Nanobody mutations against a bacterial DUF2283 domain-containing protein

A lone phenylalanine stands among the charged, polar and aliphatic side chains of a site formed mostly by strands on the target, a bacterial DUF2283 domain-containing protein. All structures here are modelled, and each binding outcome is a prediction drawn from them rather than a measurement.

Target sequence: MRIKYFPDTDTALIEFSDLNVAETKGINENIYVDLDASGNLVAMTIEHASQQASFPSLSYEQIDEQTPDSPLQRAIGS

Starting nanobody sequence: DVQLVESGGGLVQAGGSLGLSCAASGTFSRRSVVGWYRQAPGKQREMVATSGLYGRLSYADSAKGRFTISRDNAKNTVYLQMNSLKPEDTAVYYCNYLSLELGDGSGNYWGQGTQVTVSS

Co-folded model of the target and the binder:
């Protein structure tokens, strides 16, 4: 997954996969979503990006399931 | 790489008109935004008009009703028709080409600019 922000034109391009784009849908005047032939997400374009989101601020967080508090499960690992 | 060359700038009296053009050295990507920006002395560069994805046009409030952007992909050229010019339109006008091709195909290209001076 790659995020490209062009600050001089205030445009964001978010690349989700390497699949081929077959169709682009306009969500609104500033947001466009690219799909492959099967409808899988490929990319998203955001114009006037700092007005739509907190660009250039970005955070990523993975929320893991809680591991049960058991000595046997810890000793086995994941 | 794409090179952009603006033309059509000059001195014009208030109320007059100018047509700007921007020729690209290569084909505009099908996934692209092309447009015109301007920078007056002491100000930050601002968007004037863009021709974006799927033919979407966007104008700054200061340009609406007076300026018209168009693009000719067959000639790799973008135009800005400026009517009813005012002294506050005085600036260097820059052509921009933003390629939104995925992977390593994306790019952001600027021309060298053309001076527009509107006298009162």
């Amino acid at each position: 997954m790659r995020i490209k922000y062009f600050p001089d034109t205030d445009t964001a391009l978010i690349e989700f996969s390497d699949l081929n784009v077959a169709e682009t849908k306009g969500i609104n005047e500033n947001i466009y979503v690219d799909l492959d032939a099967s409808g899988n997400l490929v990319a998203m374009t955001i114009e006037h990006a700092s007005q739509q989101a907190s660009f250039p601020s970005l955070s990523y967080e993975q929320i893991d399931e809680q591991t049960p508090d058991s000595p046997l499960q810890r000793a086995i690992g994941s | 790489d794409v090179q952009l060359v603006e033309s059509g700038g000059g001195l014009v009296q208030a109320g007059g008109s100018l047509g700007l053009s921007c020729a690209a050295s290569g084909t505009f990507s099908r996934r692209s935004v092309v447009g015109w920006y301007r920078q007056a002395p002491g100000k930050q560069r601002e968007m004037v008009a863009t021709s974006g994805l799927y033919g979407r046009l966007s104008y700054a409030d200061s340009a609406k009703g007076r300026f018209t952007i168009s693009r000719d992909n067959a000639k790799n050229t973008v135009y800005l028709q400026m009517n009813s010019l005012k002294p506050e339109d005085t600036a260097v006008y820059y052509c921009n080409y933003l390629s939104l091709e995925l992977g390593d195909g994306s790019g952001n290209y600027w021309g060298q600019g053309t001076q527009v001076t509107v006298s009162s």

Numbering is sequential along each chain rather than by an antibody scheme. The binder meets the target through its three variable loops, CDR1 to CDR3, and framework residues Tyr37 and Trp110. Every mutation is made in the binder, starting from the best design so far, called the reference.

Round 1 tests Arg31Trp in CDR1, where the arginine forms a salt bridge with target Asp34. If it is introduced, the predicted verdict for binding is severe impairment. The variant cannot be placed reliably, plausibly because a bulky neutral ring cannot replace the charge pair.

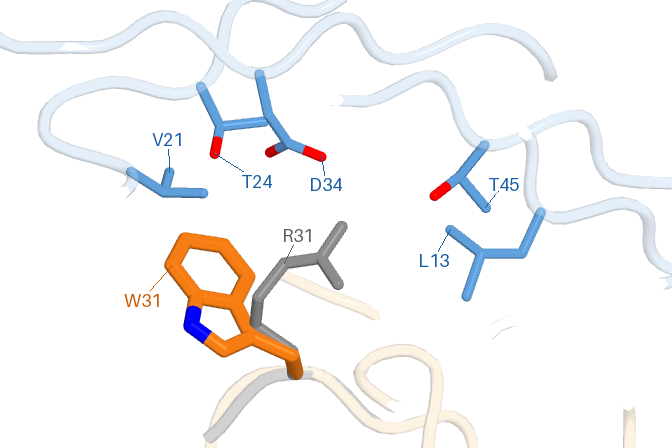
Arg31Trp overlaid on the reference pose, with the old side chain gray, the new one orange, and target residues including Asp34 and Thr45 blue. Throughout, dashed lines are the polar contacts of just the one model drawn; the text counts only contacts that most of the models share.

Round 2 combines Arg56Tyr in CDR2 with Glu101Asn, Leu102Trp and Ser106Ala in CDR3. Arg56 pairs with target Glu29, Glu101 makes only glancing contacts, Leu102 rests against target Leu13, Glu15 and Ala43, and Ser106 hydrogen-bonds to target Lys4. In this variant, the modelled interaction is weakened. Its position is uncertain, but a lost salt bridge or crowding by tryptophan could contribute.

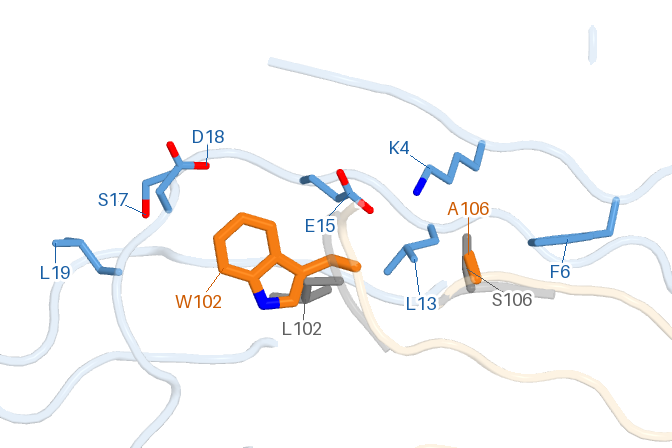
Leu102Trp and Ser106Ala with target Lys4, Leu13 and Glu15.

Round 3 makes Leu100Ile in CDR3, where the leucine grazes target Phe6, Thr11, Leu13 and Thr45. According to the prediction, this makes the binder worse at holding the target. No dependable pose emerges. Since the side chains are isomers, branching nearer the backbone may suit this loop poorly.

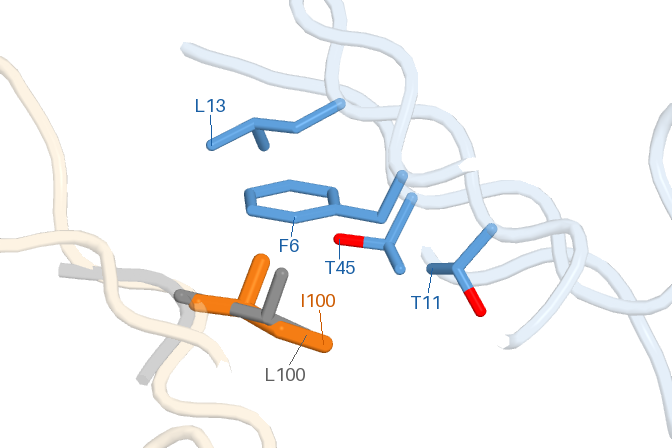
Leu100Ile with target Phe6, Thr11, Leu13 and Thr45.

Round 4 introduces Arg31Leu, Leu53Trp, Leu100Lys and Gly103Asn. Besides the Arg31 salt bridge and light Leu100 contacts, this affects CDR2 Leu53, which lies against target Tyr32 and Thr45, and CDR3 Gly103, whose backbone hydrogen-bonds to target Lys4 and Glu15. Against the reference, the variant is predicted to bind more weakly. Its contacts are unresolved; removing one charge and placing another near nonpolar groups may both be costly.

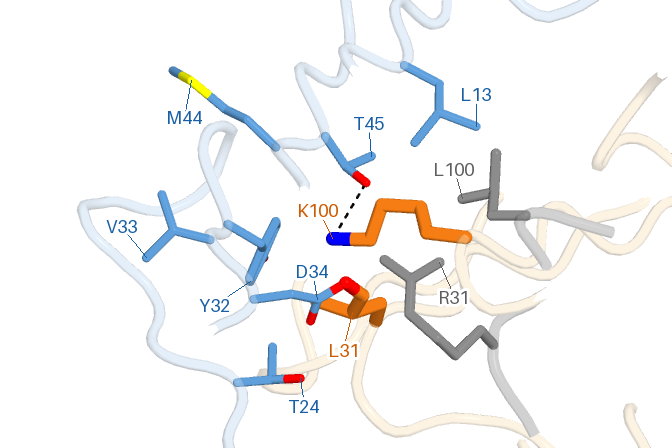
Leu100Lys and Arg31Leu with target Leu13, Asp34 and Thr45.

Round 5 tests Gly103Arg alone, at the same backbone contact with target Lys4 and Glu15. Evaluated in the model, it neither helps nor hurts binding appreciably, and it is not kept. The backbone bonds persist, which may explain the tolerance. The arginine also meets target Asp18 and hydrogen-bonds to the backbone of target Leu19, while binder Leu100 settles against target Thr11, all without evident benefit.

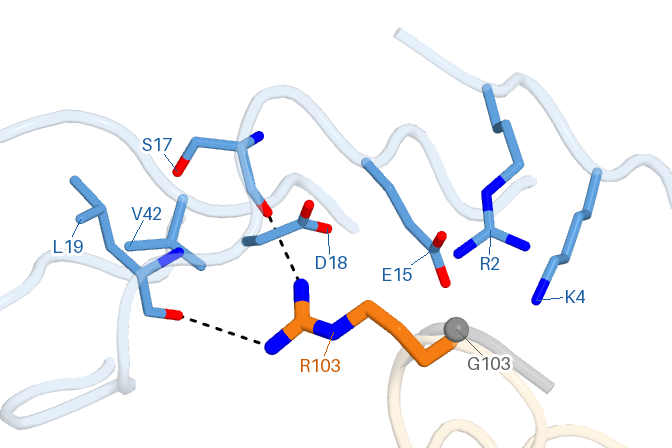
Gly103Arg with target Lys4, Glu15, Asp18 and Leu19.

Round 6 combines Leu53Glu, Leu100Val, Leu102Glu and Asn108Ile. The leucines face the target's strands, while CDR3 Asn108 touches target Phe6 and hydrogen-bonds to target Asp8. With these introduced, the expected verdict is severe impairment of binding. No reliable arrangement is found. The glutamates may be ill suited to nonpolar contacts on an already acidic surface.

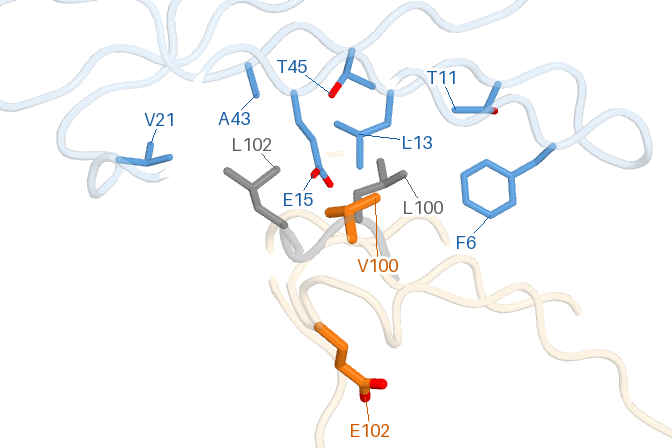
Leu102Glu and Leu100Val overlaid on the reference pose, with target Leu13, Glu15 and Ala43.

Round 7 brings Tyr54Gly and Ser58Asn in CDR2 together with Ser99Asn and Ser106Ala in CDR3. Tyr54 lies against target Thr24 and Tyr32, hydrogen-bonding to the former. Ser58 brushes target His48, Ser99 has no steady partner, and Ser106 bonds to target Lys4. In this variant, the predicted interaction is weakened. The pose is unsettled, perhaps because glycine removes packing and loosens CDR2.

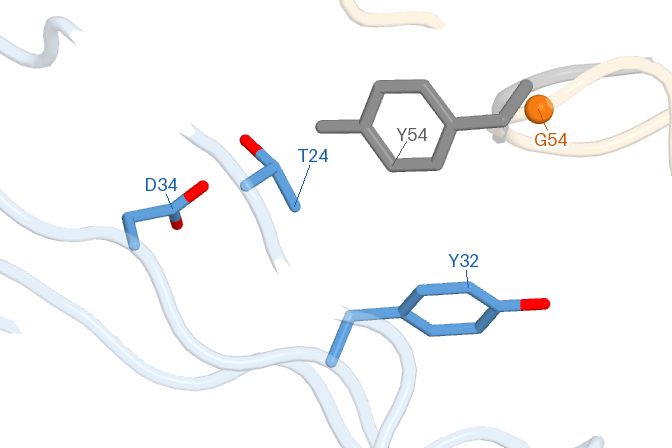
Tyr54Gly overlaid on the reference pose, with target Thr24, Tyr32 and Asp34.

Round 8 makes Leu53Arg, Tyr54Trp, Arg56Lys and Leu100Phe, altering the CDR2 residues on target Thr24, Glu29, Tyr32 and Thr45, and the leucine near target Leu13. According to the prediction, the binder becomes worse at holding the target. Extra bulk may hinder the fit, although no trustworthy pose shows this.

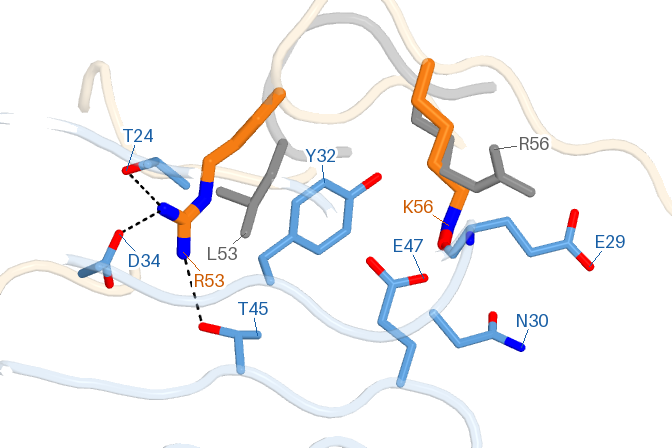
Arg56Lys and Leu53Arg with target Glu29, Tyr32 and Thr45.

Round 9 tests Val33Ile, Ser99Asn, Leu102Pro and Ser106Ala. Binder Val33 in CDR1 just reaches target Glu47, Ser99 lacks a stable contact, Leu102 covers target Leu13, Glu15 and Ala43, and Ser106 bonds to target Lys4. Compared with the reference, the variant is expected to bind more weakly. Its placement is uncertain; proline could distort CDR3, but its effect is not isolated.

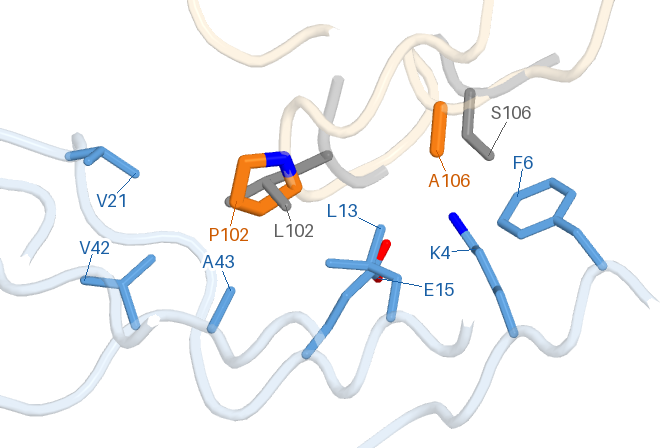
Leu102Pro and Ser106Ala with target Lys4, Leu13 and Ala43.

Round 10 makes Asn108Ser, shortening the residue that contacts target Phe6 and Asp8. In the computed evaluation it helps binding, and this variant becomes the reference. Serine keeps the hydrogen bond to target Asp8 and gives up the packing against the ring. A smaller donor may make that bond with less strain, though the contacts alone do not explain the gain.

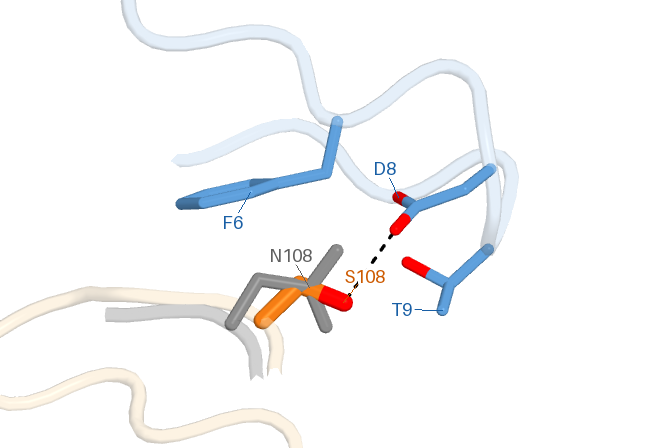
Asn108Ser with target Phe6, Asp8 and Thr9.

Round 11 combines Ser58Thr, Leu100Val, Leu102Gln and Gly103Leu. The first two positions touch the target lightly, whereas Leu102 and Gly103 supply packing and backbone bonds around target Glu15. If these are introduced, the predicted verdict is a large loss of binding. The new contacts cannot be assigned, but polar glutamine may be a poor partner for target Leu13 and Ala43.

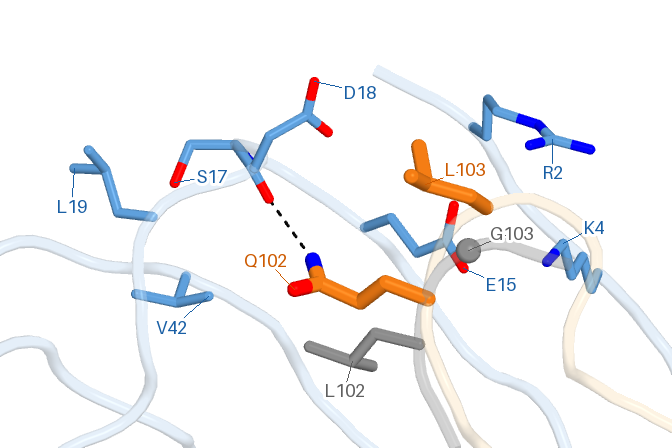
Leu102Gln and Gly103Leu with target Lys4, Glu15 and Val42.

Round 12 tests Leu98Ala in CDR3, where the leucine sits against target Phe6 and Thr11. In this variant, the modelled interaction is greatly weakened. No convincing pose remains, probably because a methyl group is too short to cover the aromatic ring.

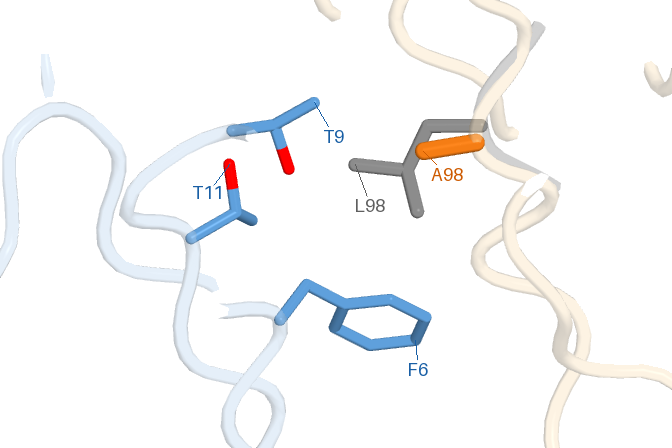
Leu98Ala with target Phe6, Thr9 and Thr11.

Round 13 makes Tyr54Asp, replacing the ring that contacts target Thr24 and Tyr32. According to the prediction, the binder is about as good at holding the target as before, and the reference stands. Aspartate only skims target Gly26, suggesting that the tyrosine's ring and hydrogen bond are dispensable.

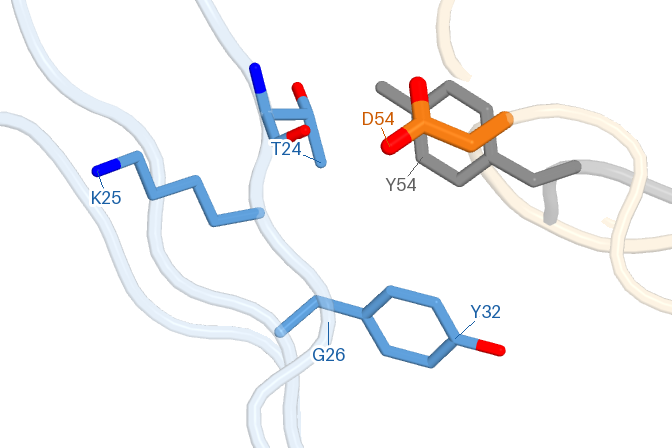
Tyr54Asp with target Thr24, Gly26 and Tyr32.

Round 14 combines Val33Ile, Tyr54Leu, Ser99Asn and Ser106Ala. Binder Val33 grazes target Glu47, Tyr54 meets target Thr24 and Tyr32, Ser99 has no regular contact, and Ser106 bonds to target Lys4. Against the reference, the variant is predicted to bind far more tightly, and all four mutations are carried forward.

Ile33 now presses against target Glu47, and Leu54 retains the tyrosine's packing without its hydrogen bond. Asn99 remains unengaged, while Ala106 lightly touches target Lys4, Phe6 and Leu13. A better nonpolar fit is plausible, but no single mutation can be credited. Three also appear in round 9, which differs at positions 54, 102 and 108.

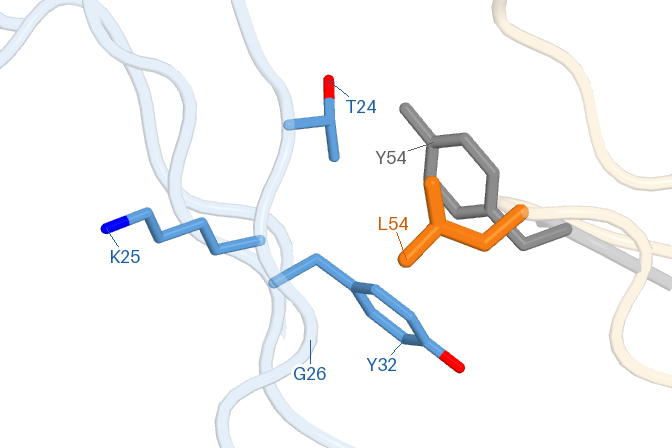
Tyr54Leu with target Thr24, Gly26 and Tyr32.

Round 15 introduces Arg56Met, Leu98Ile, Leu100Phe and Gly107Phe. In the new reference, Arg56 pairs with target Glu29, Leu98 covers target Phe6 and Thr11, Leu100 rests on target Leu13, and CDR3 Gly107 brushes target Phe6. Evaluated in the model, the set hurts binding badly. The pose is indeterminate; the lost charge pair and crowding in CDR3 are possible causes.

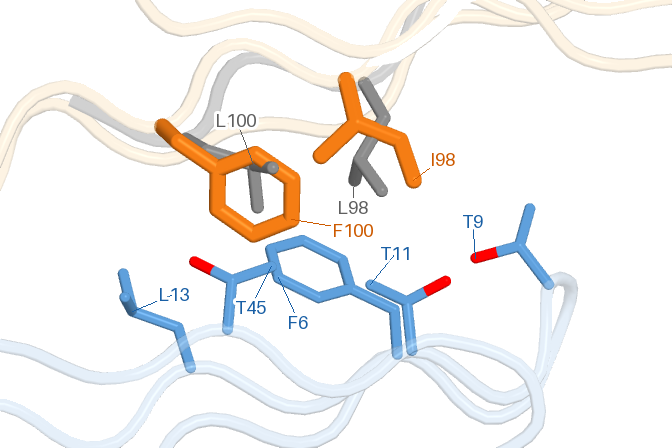
Leu100Phe and Leu98Ile with target Phe6, Thr11 and Leu13.

Round 16 tests Leu53Val, Asn96Ala, Leu98Lys and Gly107Tyr. Leu53 contacts target Tyr32 and Thr45, CDR3 Asn96 skims target Asp8 and Thr9, and the other two adjoin target Phe6. With these introduced, the expected verdict for binding is severe impairment. The variant has no dependable placement, and burying lysine beside the ring may be one penalty.

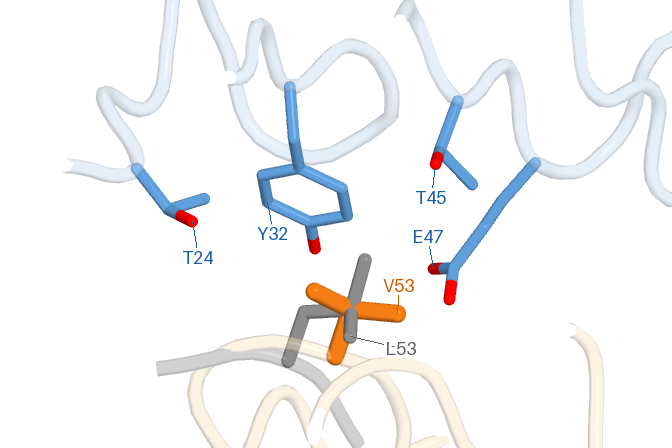
Leu53Val with target Tyr32 and Thr45.

Round 17 makes Arg31His, where the arginine now hydrogen-bonds to target Thr45 as well as pairing with target Asp34. In this variant, the predicted interaction is greatly weakened. The binder adopts a different pose, with histidine packing against and hydrogen-bonding to target Tyr32 and Glu47. The shorter, mostly neutral side chain probably cannot sustain the salt bridge that helps orient the binder.

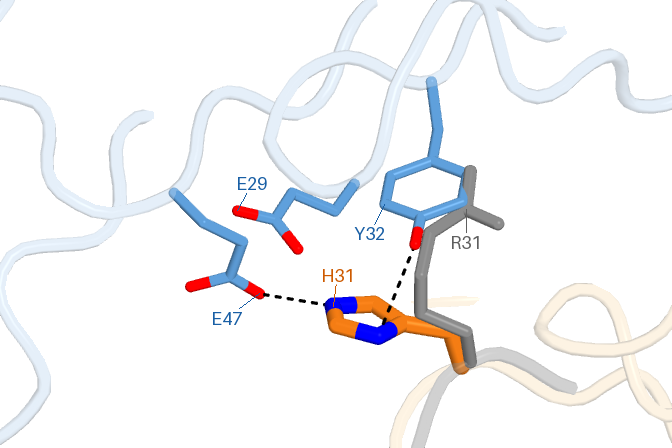
Arg31His with target Glu29, Tyr32 and Glu47, the reference binder overlaid on the variant's pose.

The best design overall comes from round 14 and carries Val33Ile, Tyr54Leu, Ser99Asn, Ser106Ala and Asn108Ser. It is predicted to bind far better than the start, with moderate confidence in its modelled interface.

Final nanobody sequence: DVQLVESGGGLVQAGGSLGLSCAASGTFSRRSIVGWYRQAPGKQREMVATSGLLGRLSYADSAKGRFTISRDNAKNTVYLQMNSLKPEDTAVYYCNYLNLELGDGAGSYWGQGTQVTVSS

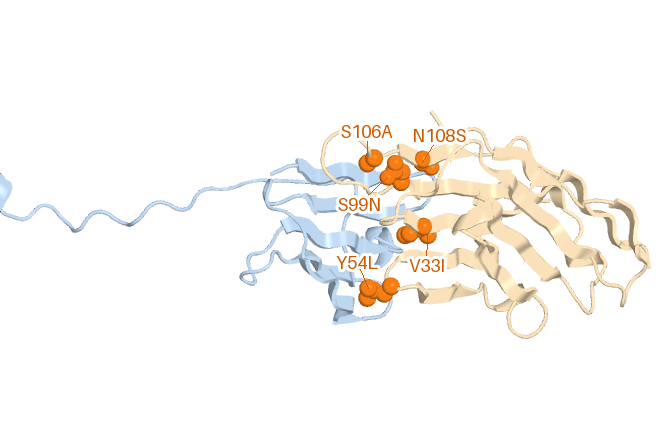
The whole final complex, with the target pale blue, the binder pale orange, and side chains that differ from the start as orange spheres.

The predictions favor a binder with aliphatic packing supported by complementary charges. Single mutations argue most clearly for Arg31 opposite target Asp34, Leu98 over target Phe6, leucine rather than isoleucine at 100, and a small hydrogen-bond donor at 108 for target Asp8. Binder Ile33, Leu54, Asn99 and Ala106 are favored as a group. Leu53, Leu102 and Arg56 appear worth keeping, although they are changed only in combinations. The modelled interface also uses the backbone at binder position 103, the untested salt bridge from Asp104 to target Arg2, and framework Tyr37 and Trp110 against target Thr9 and Asp8. The predictions disfavor replacing Arg31 with a ring, truncating Leu98, and combinations that put charged, polar or bulky aromatic residues, or proline, in place of the packing leucines.